# Design review: a helical minibinder against a zinc finger protein

The target is zinc finger protein 425-like isoform X1 from Homalodisca vitripennis, possibly just one domain of it: MRIAGVQKPFQCMRCSRAYSRASDLTRHLRLECGVEPQFQCPHCPKRCRHNYHLNSHIINKHSTLLPGN

The starting design is a 93-residue minibinder: SRRRLRRRLRRLLRRLLRHPIVRREYNRVVREAARALHSPEAFGEVIHRGAGAIMNLIVPVLGQEGIELSEEELDELNALLEDEIERQARQQQ

The two are predicted to dock like this:
């Protein structure tokens, strides 16, 4: 459901995701819409849409499991 | 409270952009984006790819500082970064 004037005016016409910034919608259309998350964690089944998500996930969820560099 | 989150993240971003390694890459990306202003497709690609590279430098810095952001907060930080790159690239004309 869409409400005019809500803070997410940039709605994707393909999948109905909405974004507060035009640049976020543009990126979604080019890189994410219909694209599976491609950044696989080497330590668990999690997949991430962005490399920075994966790096943050590893640091926060796996640093205690992998204490050495 | 989304407004408060955005203000907090904007302050955090401003501080992170003072970190020498982060600042160096940020400056490189802004210059590249400024050179691409005449091509909307190239401009968007430079900003998207460059913001991702900067975020990959930011994430370890946040880890060293003990700051954990959710994926949604990281996405908002990335969005603020893209906006800042665009603003700066347009000002350098």
């Amino acid at each position: 459901m869409r409400i005019a004037g809500v803070q997410k005016p940039f709605q994707c016409m393909r999948c109905s995701r909405a974004y507060s910034r035009a640049s976020d919608l543009t990126r979604h259309l080019r890189l994410e819409c219909g694209v599976e998350p491609q950044f696989q964690c080497p330590h668990c089944p999690k997949r991430c849409r962005h490399n920075y998500h994966l790096n943050s996930h590893i640091i926060n969820k796996h640093s205690t499991l992998l204490p050495g560099n | 409270s989304r407004r408060r989150l955005r203000r907090r993240l904007r302050r955090l971003l401003r501080r992170l952009l003072r970190h020498p390694i982060v600042r160096r890459e940020y400056n490189r990306v802004v210059r590249e984006a400024a050179r691409a202003l005449h091509s909307p497709e190239a401009f968007g690609e430079v900003i998207h790819r460059g913001a991702g590279a900067i975020m990959n430098l930011i994430v370890p810095v946040l880890g060293q500082e003990g700051i954990e952001l959710s994926e949604e907060e990281l996405d908002e930080l990335n969005a603020l970064l893209e906006d800042e790159i665009e603003r700066q690239a347009r000002q350098q004309q």

The site spans two helical stretches of the target. One, with its preceding loop, presents R21, S23, R27, R30 and L31. The other presents Y52, H53, N55, S56 and N60, with K46 in a nearby loop. The binder meets them mainly through its third and fourth helices and the loop between them.

All structures and binding outcomes here are computed, not measured. Each candidate is built from and compared with the template, the best design up to that point, and its changes are dropped unless stated otherwise. Changed residues always belong to the binder.

## R2Q/L69F/E71L

R2, in helix 1, lies near the target's like-charged K8, and loop residue L69 grazes target S56. E71, in helix 4, forms a salt bridge with target K46 and rests against target H53.

The modelled interface deteriorates, and no reliable binding arrangement emerges. Leucine cannot pair with a lysine's charge, which may outweigh any repulsion relieved at position 2.

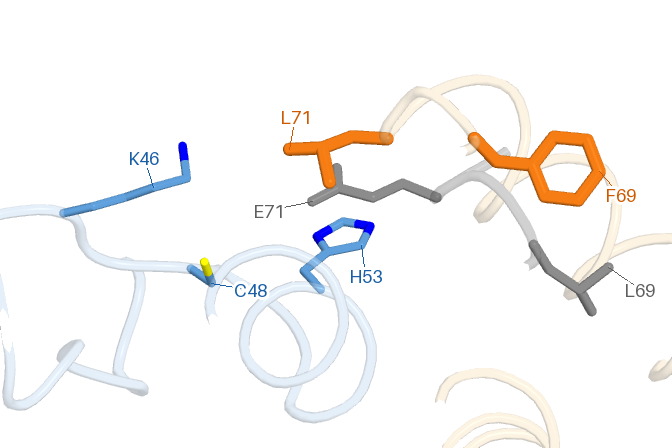
E71L and L69F beside target K46, C48 and H53, with old side chains in gray, new ones in orange and target residues in blue. Only one of the repeated predictions is pictured each time, with dashes for its possible hydrogen bonds; the description keeps to bonds found in a majority of the models.

## L37I/H48F/E86D

H48, in helix 3, lies against target R27. Neither L37 in helix 2 nor E86 in helix 4 touches the target consistently.

The modelled interface improves greatly, and this candidate becomes the template. The binder shifts, and F48 nestles against target T26, R27, R30 and L31. Binder I47 and E82 both gain contact with target S23, while D75 gives up a salt bridge to target R49. I37 makes no lasting contact and D86 only brushes target R21, so F48 is the likeliest contributor, though it is not tested alone. Its nonpolar ring plausibly suits the leucine and the arginines' hydrocarbon stems better than histidine does.

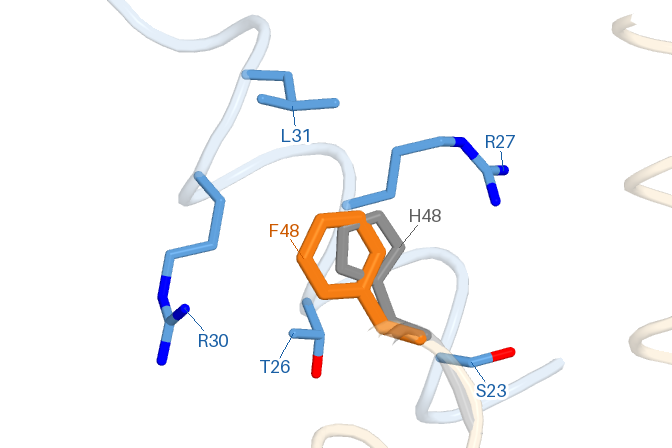
H48F among target S23, T26, R27, R30 and L31.

## E68Y/L69K/D83L

Loop residue E68 touches target N60 and pairs with target K61, while L69 skims target S56. D83, in helix 4, forms a salt bridge with target R21.

This time the modelled interface deteriorates. Y68 still meets N60, K69 still skims S56 and L83 hardly reaches R21, but both salt bridges are gone, as is the contact between binder L74 and target H53. Removing acids from a basic surface is the likely cost.

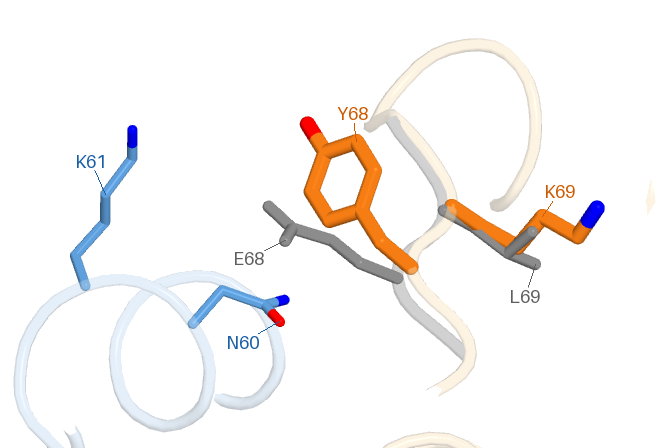
E68Y and L69K near target N60 and K61.

## F48L/V59I

Both positions lie in helix 3. F48 covers target T26, R27, R30 and L31, and V59 sits against target N55 and S56.

The modelled interface deteriorates sharply. L48 keeps only R27 and L31, and binder I47 and E82 lose target S23. I59 adds contact with target Y52, without making up the difference. Leucine is hydrophobic too, so the ring's breadth probably matters.

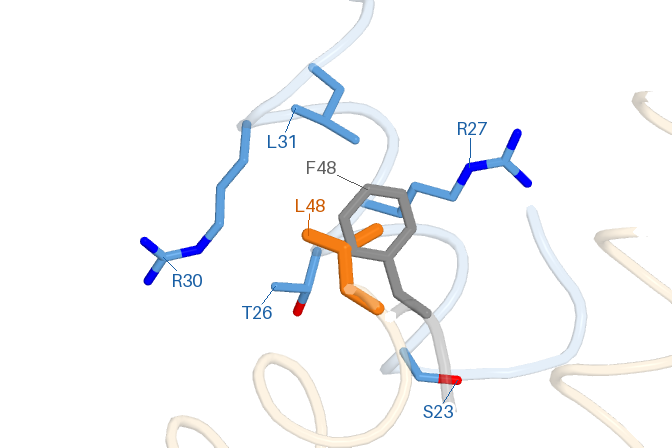
F48L with target S23, T26, R27, R30 and L31.

## G44T/E45N/I47N

In helix 3, G44 lightly touches target A22, S23 and T26, E45 pairs with target R30, and I47 leans on target S23.

A large deterioration of the modelled interface follows. The binder moves: T44 and N47 have no lasting contacts, N45 grazes target L25 and L29, and F48 trades T26, R27 and R30 for target L29. Added bulk, lost charge or lost nonpolar packing could each have displaced the ring.

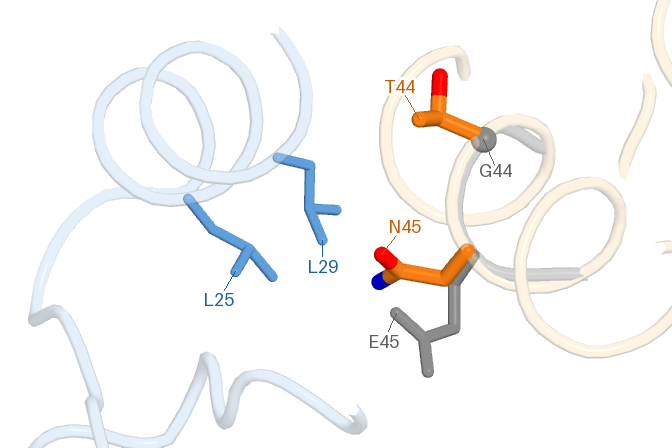
E45N and G44T near target L25 and L29.

## F48V/L74Q/E82S

F48 occupies the target's T26/R27/R30/L31 patch. In helix 4, L74 lies against target Y52 and H53, and E82 pairs with target R21 and R27 and hydrogen-bonds to target S23, close to the like-charged target D24.

The modelled interface deteriorates badly. In a shifted arrangement, V48 only brushes target F10 and L25, S82 meets target A22, and binder E45 loses target R30. Q74 keeps its neighbours and adds a hydrogen bond to target S56. That gain seems small beside losing both the ring and the acid.

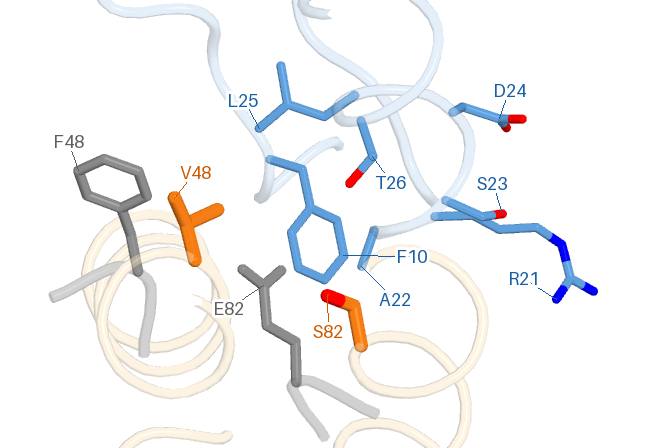
F48V and E82S with target F10 and R21 through T26.

## A79R/R90E

Both positions are in helix 4. A79 makes a backbone hydrogen bond with target R21, and R90 has no regular partner.

The modelled interface improves, and both changes pass into the template. The new side chains do little directly: R79 grazes target R21 and R27, and E90 grazes target M1 and R2. However, binder P40 and F43 now pack against M1, and D86 hydrogen-bonds to its backbone. An acid at 90 may help the target's positively charged N-terminus settle there, though the two changes are not separated.

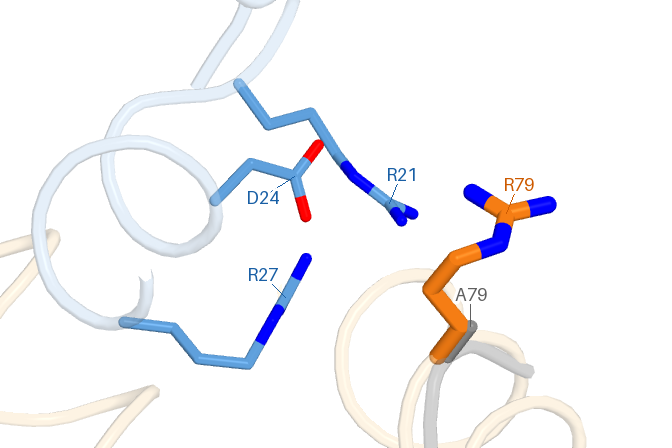
A79R near target R21, D24 and R27.

## E45N/M55F/E71Q

E45 pairs with target R30, and E71 pairs with target K46 while touching target H53. M55, in helix 3, rests on target Y52.

The modelled interface deteriorates so severely that the binder has no dependable placement. Amides can hydrogen-bond but lack the charge for either salt bridge, and a rigid ring may also fit less readily than methionine beside Y52.

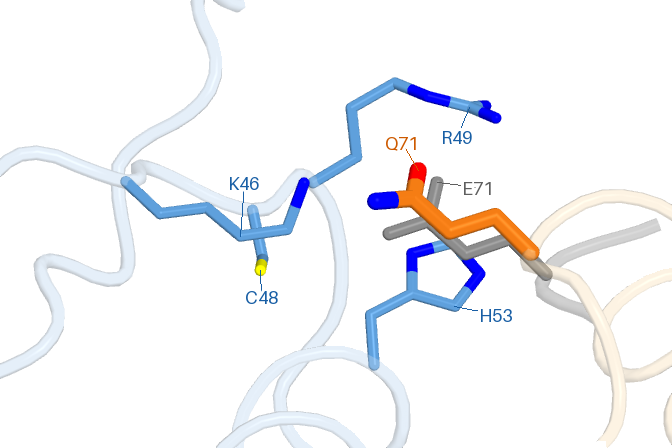
E71Q beside target K46, C48, R49 and H53.

## I47E/E68H/R79Y

I47 contacts target S23, E68 meets target N60 and K61, and R79 skims target R21 and R27.

Again the modelled interface deteriorates sharply, leaving the binder's position uncertain. No contacts are available to explain this, but placing a charge at a packing position and removing the acidic partner of K61 are both plausible costs.

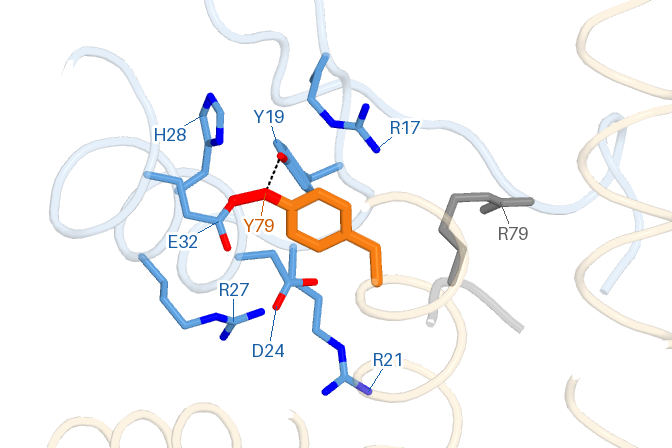
R79Y with target R21, D24, R27 and surrounding residues.

## V59L/E71A

V59 touches target N55 and S56, while E71 engages target K46 and H53.

Here the modelled interface deteriorates. L59 retains its neighbours and reaches target Y52, whereas A71 loses the salt bridge and scarcely meets H53. The missing acid is the more evident explanation, although extra bulk at 59 may contribute.

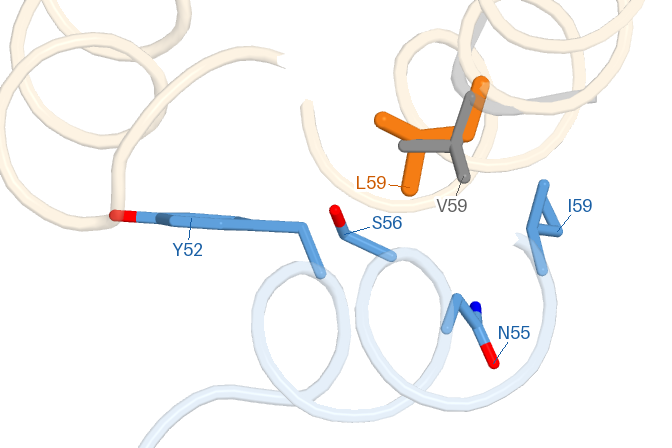
V59L against target Y52, N55, S56 and I59.

## F48I/N56M/N78H

F48 spans target T26, R27, R30 and L31. N56, in helix 3, hydrogen-bonds to target N55, and N78, in helix 4, lies against target Y52.

The modelled interface deteriorates heavily, with no trustworthy arrangement of the pair. Isoleucine lacks the ring's flat face and methionine is a poor hydrogen-bond partner, so either could be responsible, as could the larger residue at 78.

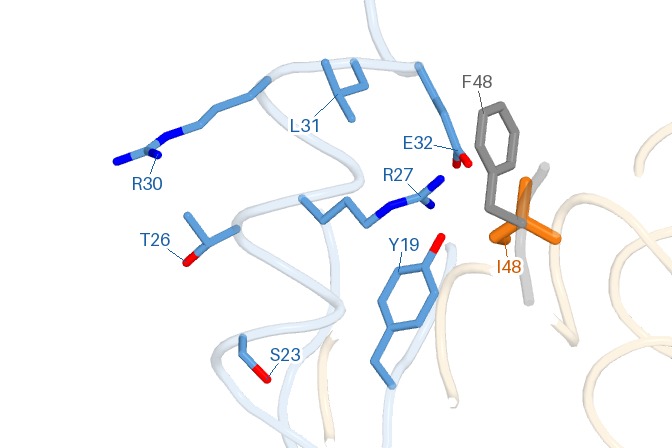
F48I with target T26, R27, R30, L31 and surrounding residues.

## E45L/N78S

E45 forms the salt bridge to target R30, and N78 contacts target Y52.

The result is a steep deterioration of the modelled interface. The binder shifts, L45 merely brushes target R27 and L31, and S78 hardly reaches Y52. Binder P40 and F43 lose target M1, and I47 loses target S23. With F48 itself unchanged, this suggests that the E45 salt bridge, the N78 contact or both help hold the helices in register.

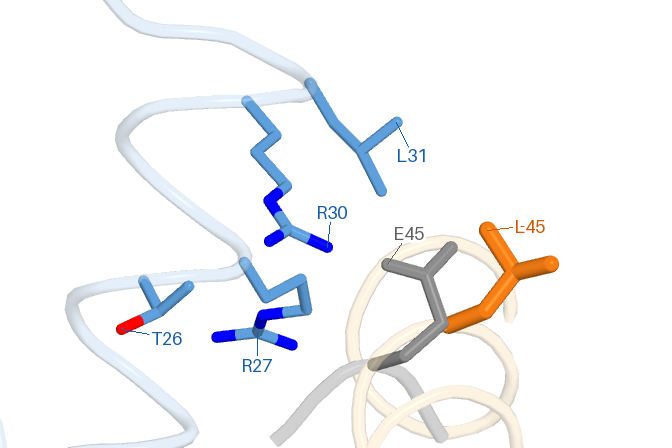
E45L near target T26, R27, R30 and L31.

## P40A/I47L/D83R

P40, in helix 3, packs against target M1, I47 against target S23, and D83 pairs with target R21.

The modelled interface deteriorates markedly. A40 only skims target M1, F10 and A22, while L47 still meets S23. R83 touches R21 but now sets one positive charge against another. That reversal is the most obvious liability, possibly compounded by looser packing on M1.

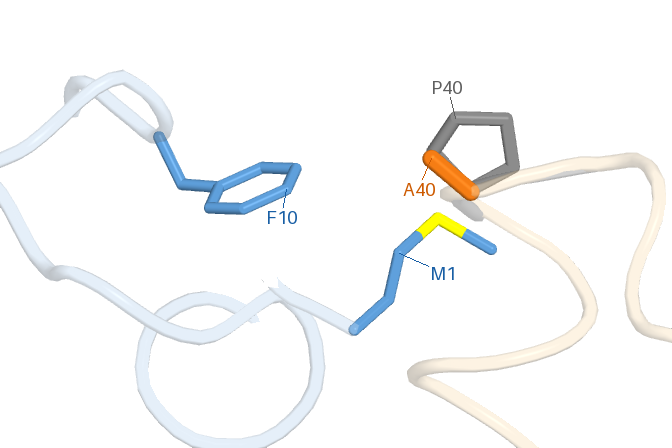
P40A near target M1 and F10.

## F48L/R79A/D86E

F48 covers the target patch around R27, and R79 grazes target R21 and R27. D86 packs on target M1 and hydrogen-bonds to its backbone.

The modelled interface deteriorates substantially. L48 holds only R27, A79 and E86 just brush R21, and binder E82 loses its hydrogen bond to target S23. Leucine again covers less than the ring, and glutamate may be too long to reproduce aspartate's contact with M1.

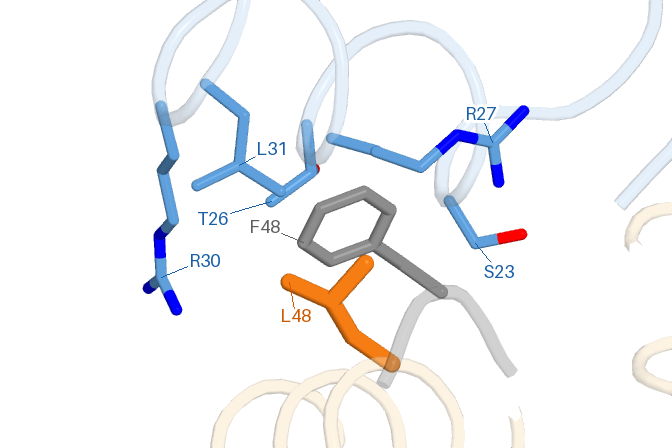
F48L beside target S23, T26, R27, R30 and L31.

## E45P/E71S/R79E

E45 and E71 pair with target R30 and K46 respectively, and R79 lies at the edge of target R21 and R27.

The modelled interface deteriorates drastically, and no credible placement is found. Neither replacement at 45 or 71 can form a salt bridge, and proline may distort helix 3. A new acid near the target's arginines does not offset these changes.

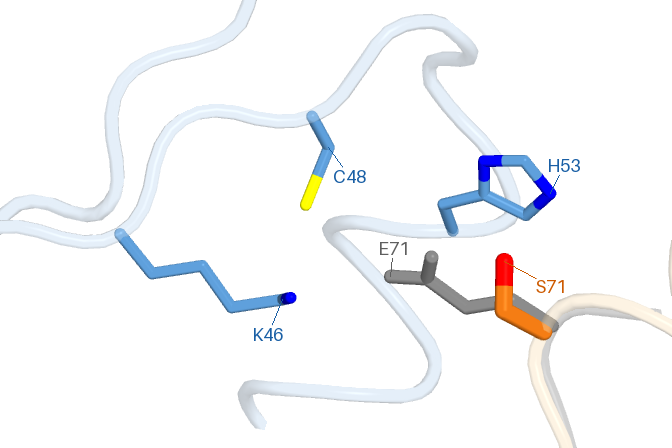
E71S with target K46, C48 and H53.

## I37T/I47H

I37, in helix 2, now lightly touches target M1, and I47 rests on target S23.

The modelled interface deteriorates by a wide margin. T37 has no lasting contact and binder D86 loses its hydrogen bond to M1, but H47 still meets S23. These modest differences do not fully explain the drop; the isoleucines may also support the binder's own packing.

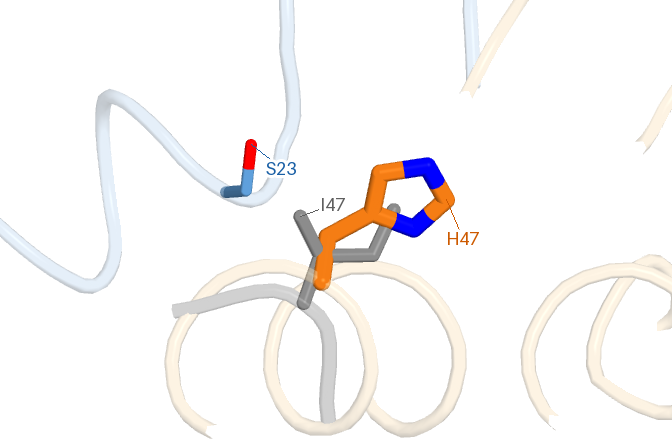
I47H beside target S23.

## G44F/D75Q/D83E

G44 sits close to target A22, S23 and T26. D75, in helix 4, hydrogen-bonds to target Y52 and H53, and D83 pairs with target R21.

The modelled interface deteriorates severely, and the binder's placement becomes unreliable. A ring in place of glycine probably crowds the target helix. Glutamine may also disturb the hydrogen bonds at 75, while E83 keeps the charge but alters its reach.

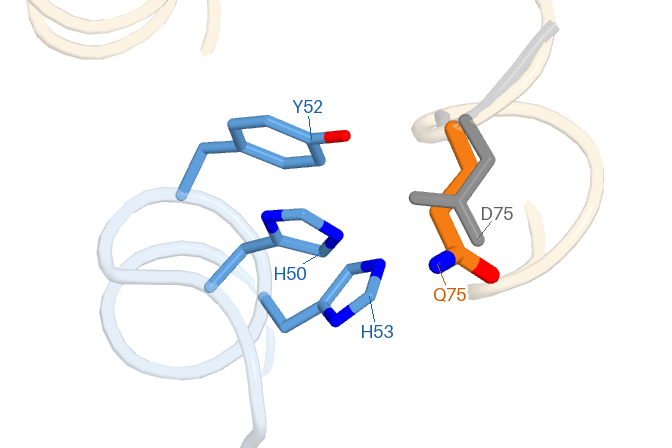
D75Q with target H50, Y52 and H53.

## The resulting design

The best design carries L37I/H48F/A79R/E86D/R90E. Its modelled interface is greatly improved over the start and is predicted with confidence.

Its sequence is: SRRRLRRRLRRLLRRLLRHPIVRREYNRVVREAARAIHSPEAFGEVIFRGAGAIMNLIVPVLGQEGIELSEEELDELNRLLEDEIDRQAEQQQ

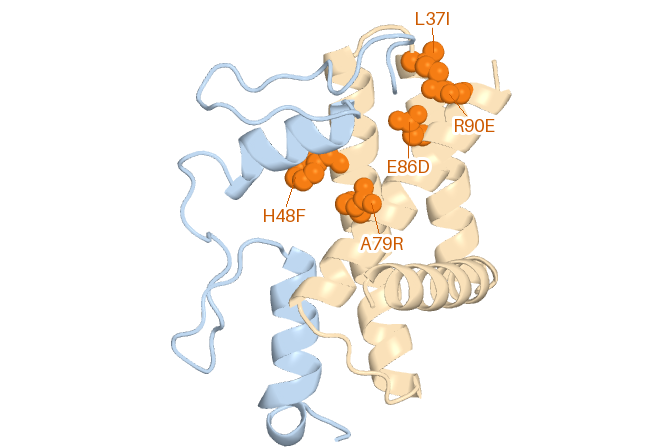
The whole complex, with the target in pale blue, the binder in pale orange and side chains that differ from the start as orange spheres.

## What this target wants from a binder

The predictions favor a broad aromatic side chain at binder position 48, lying across target T26, R27, R30 and L31. Beside it they favor glycine at 44 and isoleucine at 47, close to target S23.

They also favor acids facing the target's basic residues: binder E45 with R30, E68 with K61, E71 with K46, E82 with R27 and D83 with R21. Around target Y52 and H53, binder M55, L74 and N78 supply packing and D75 supplies hydrogen bonds, while N56 and V59 meet target N55. Target M1 is held by binder P40, F43 and the short acid D86, with E90 nearby.

Candidates fare worse in the models when they put an aliphatic residue at 48, add bulk at 44 or 59, neutralize the paired acids, or place a positive charge at 83. Every candidate combines changes, so these preferences are inferences, best supported at 45, 48 and 71, where several different replacements point the same way.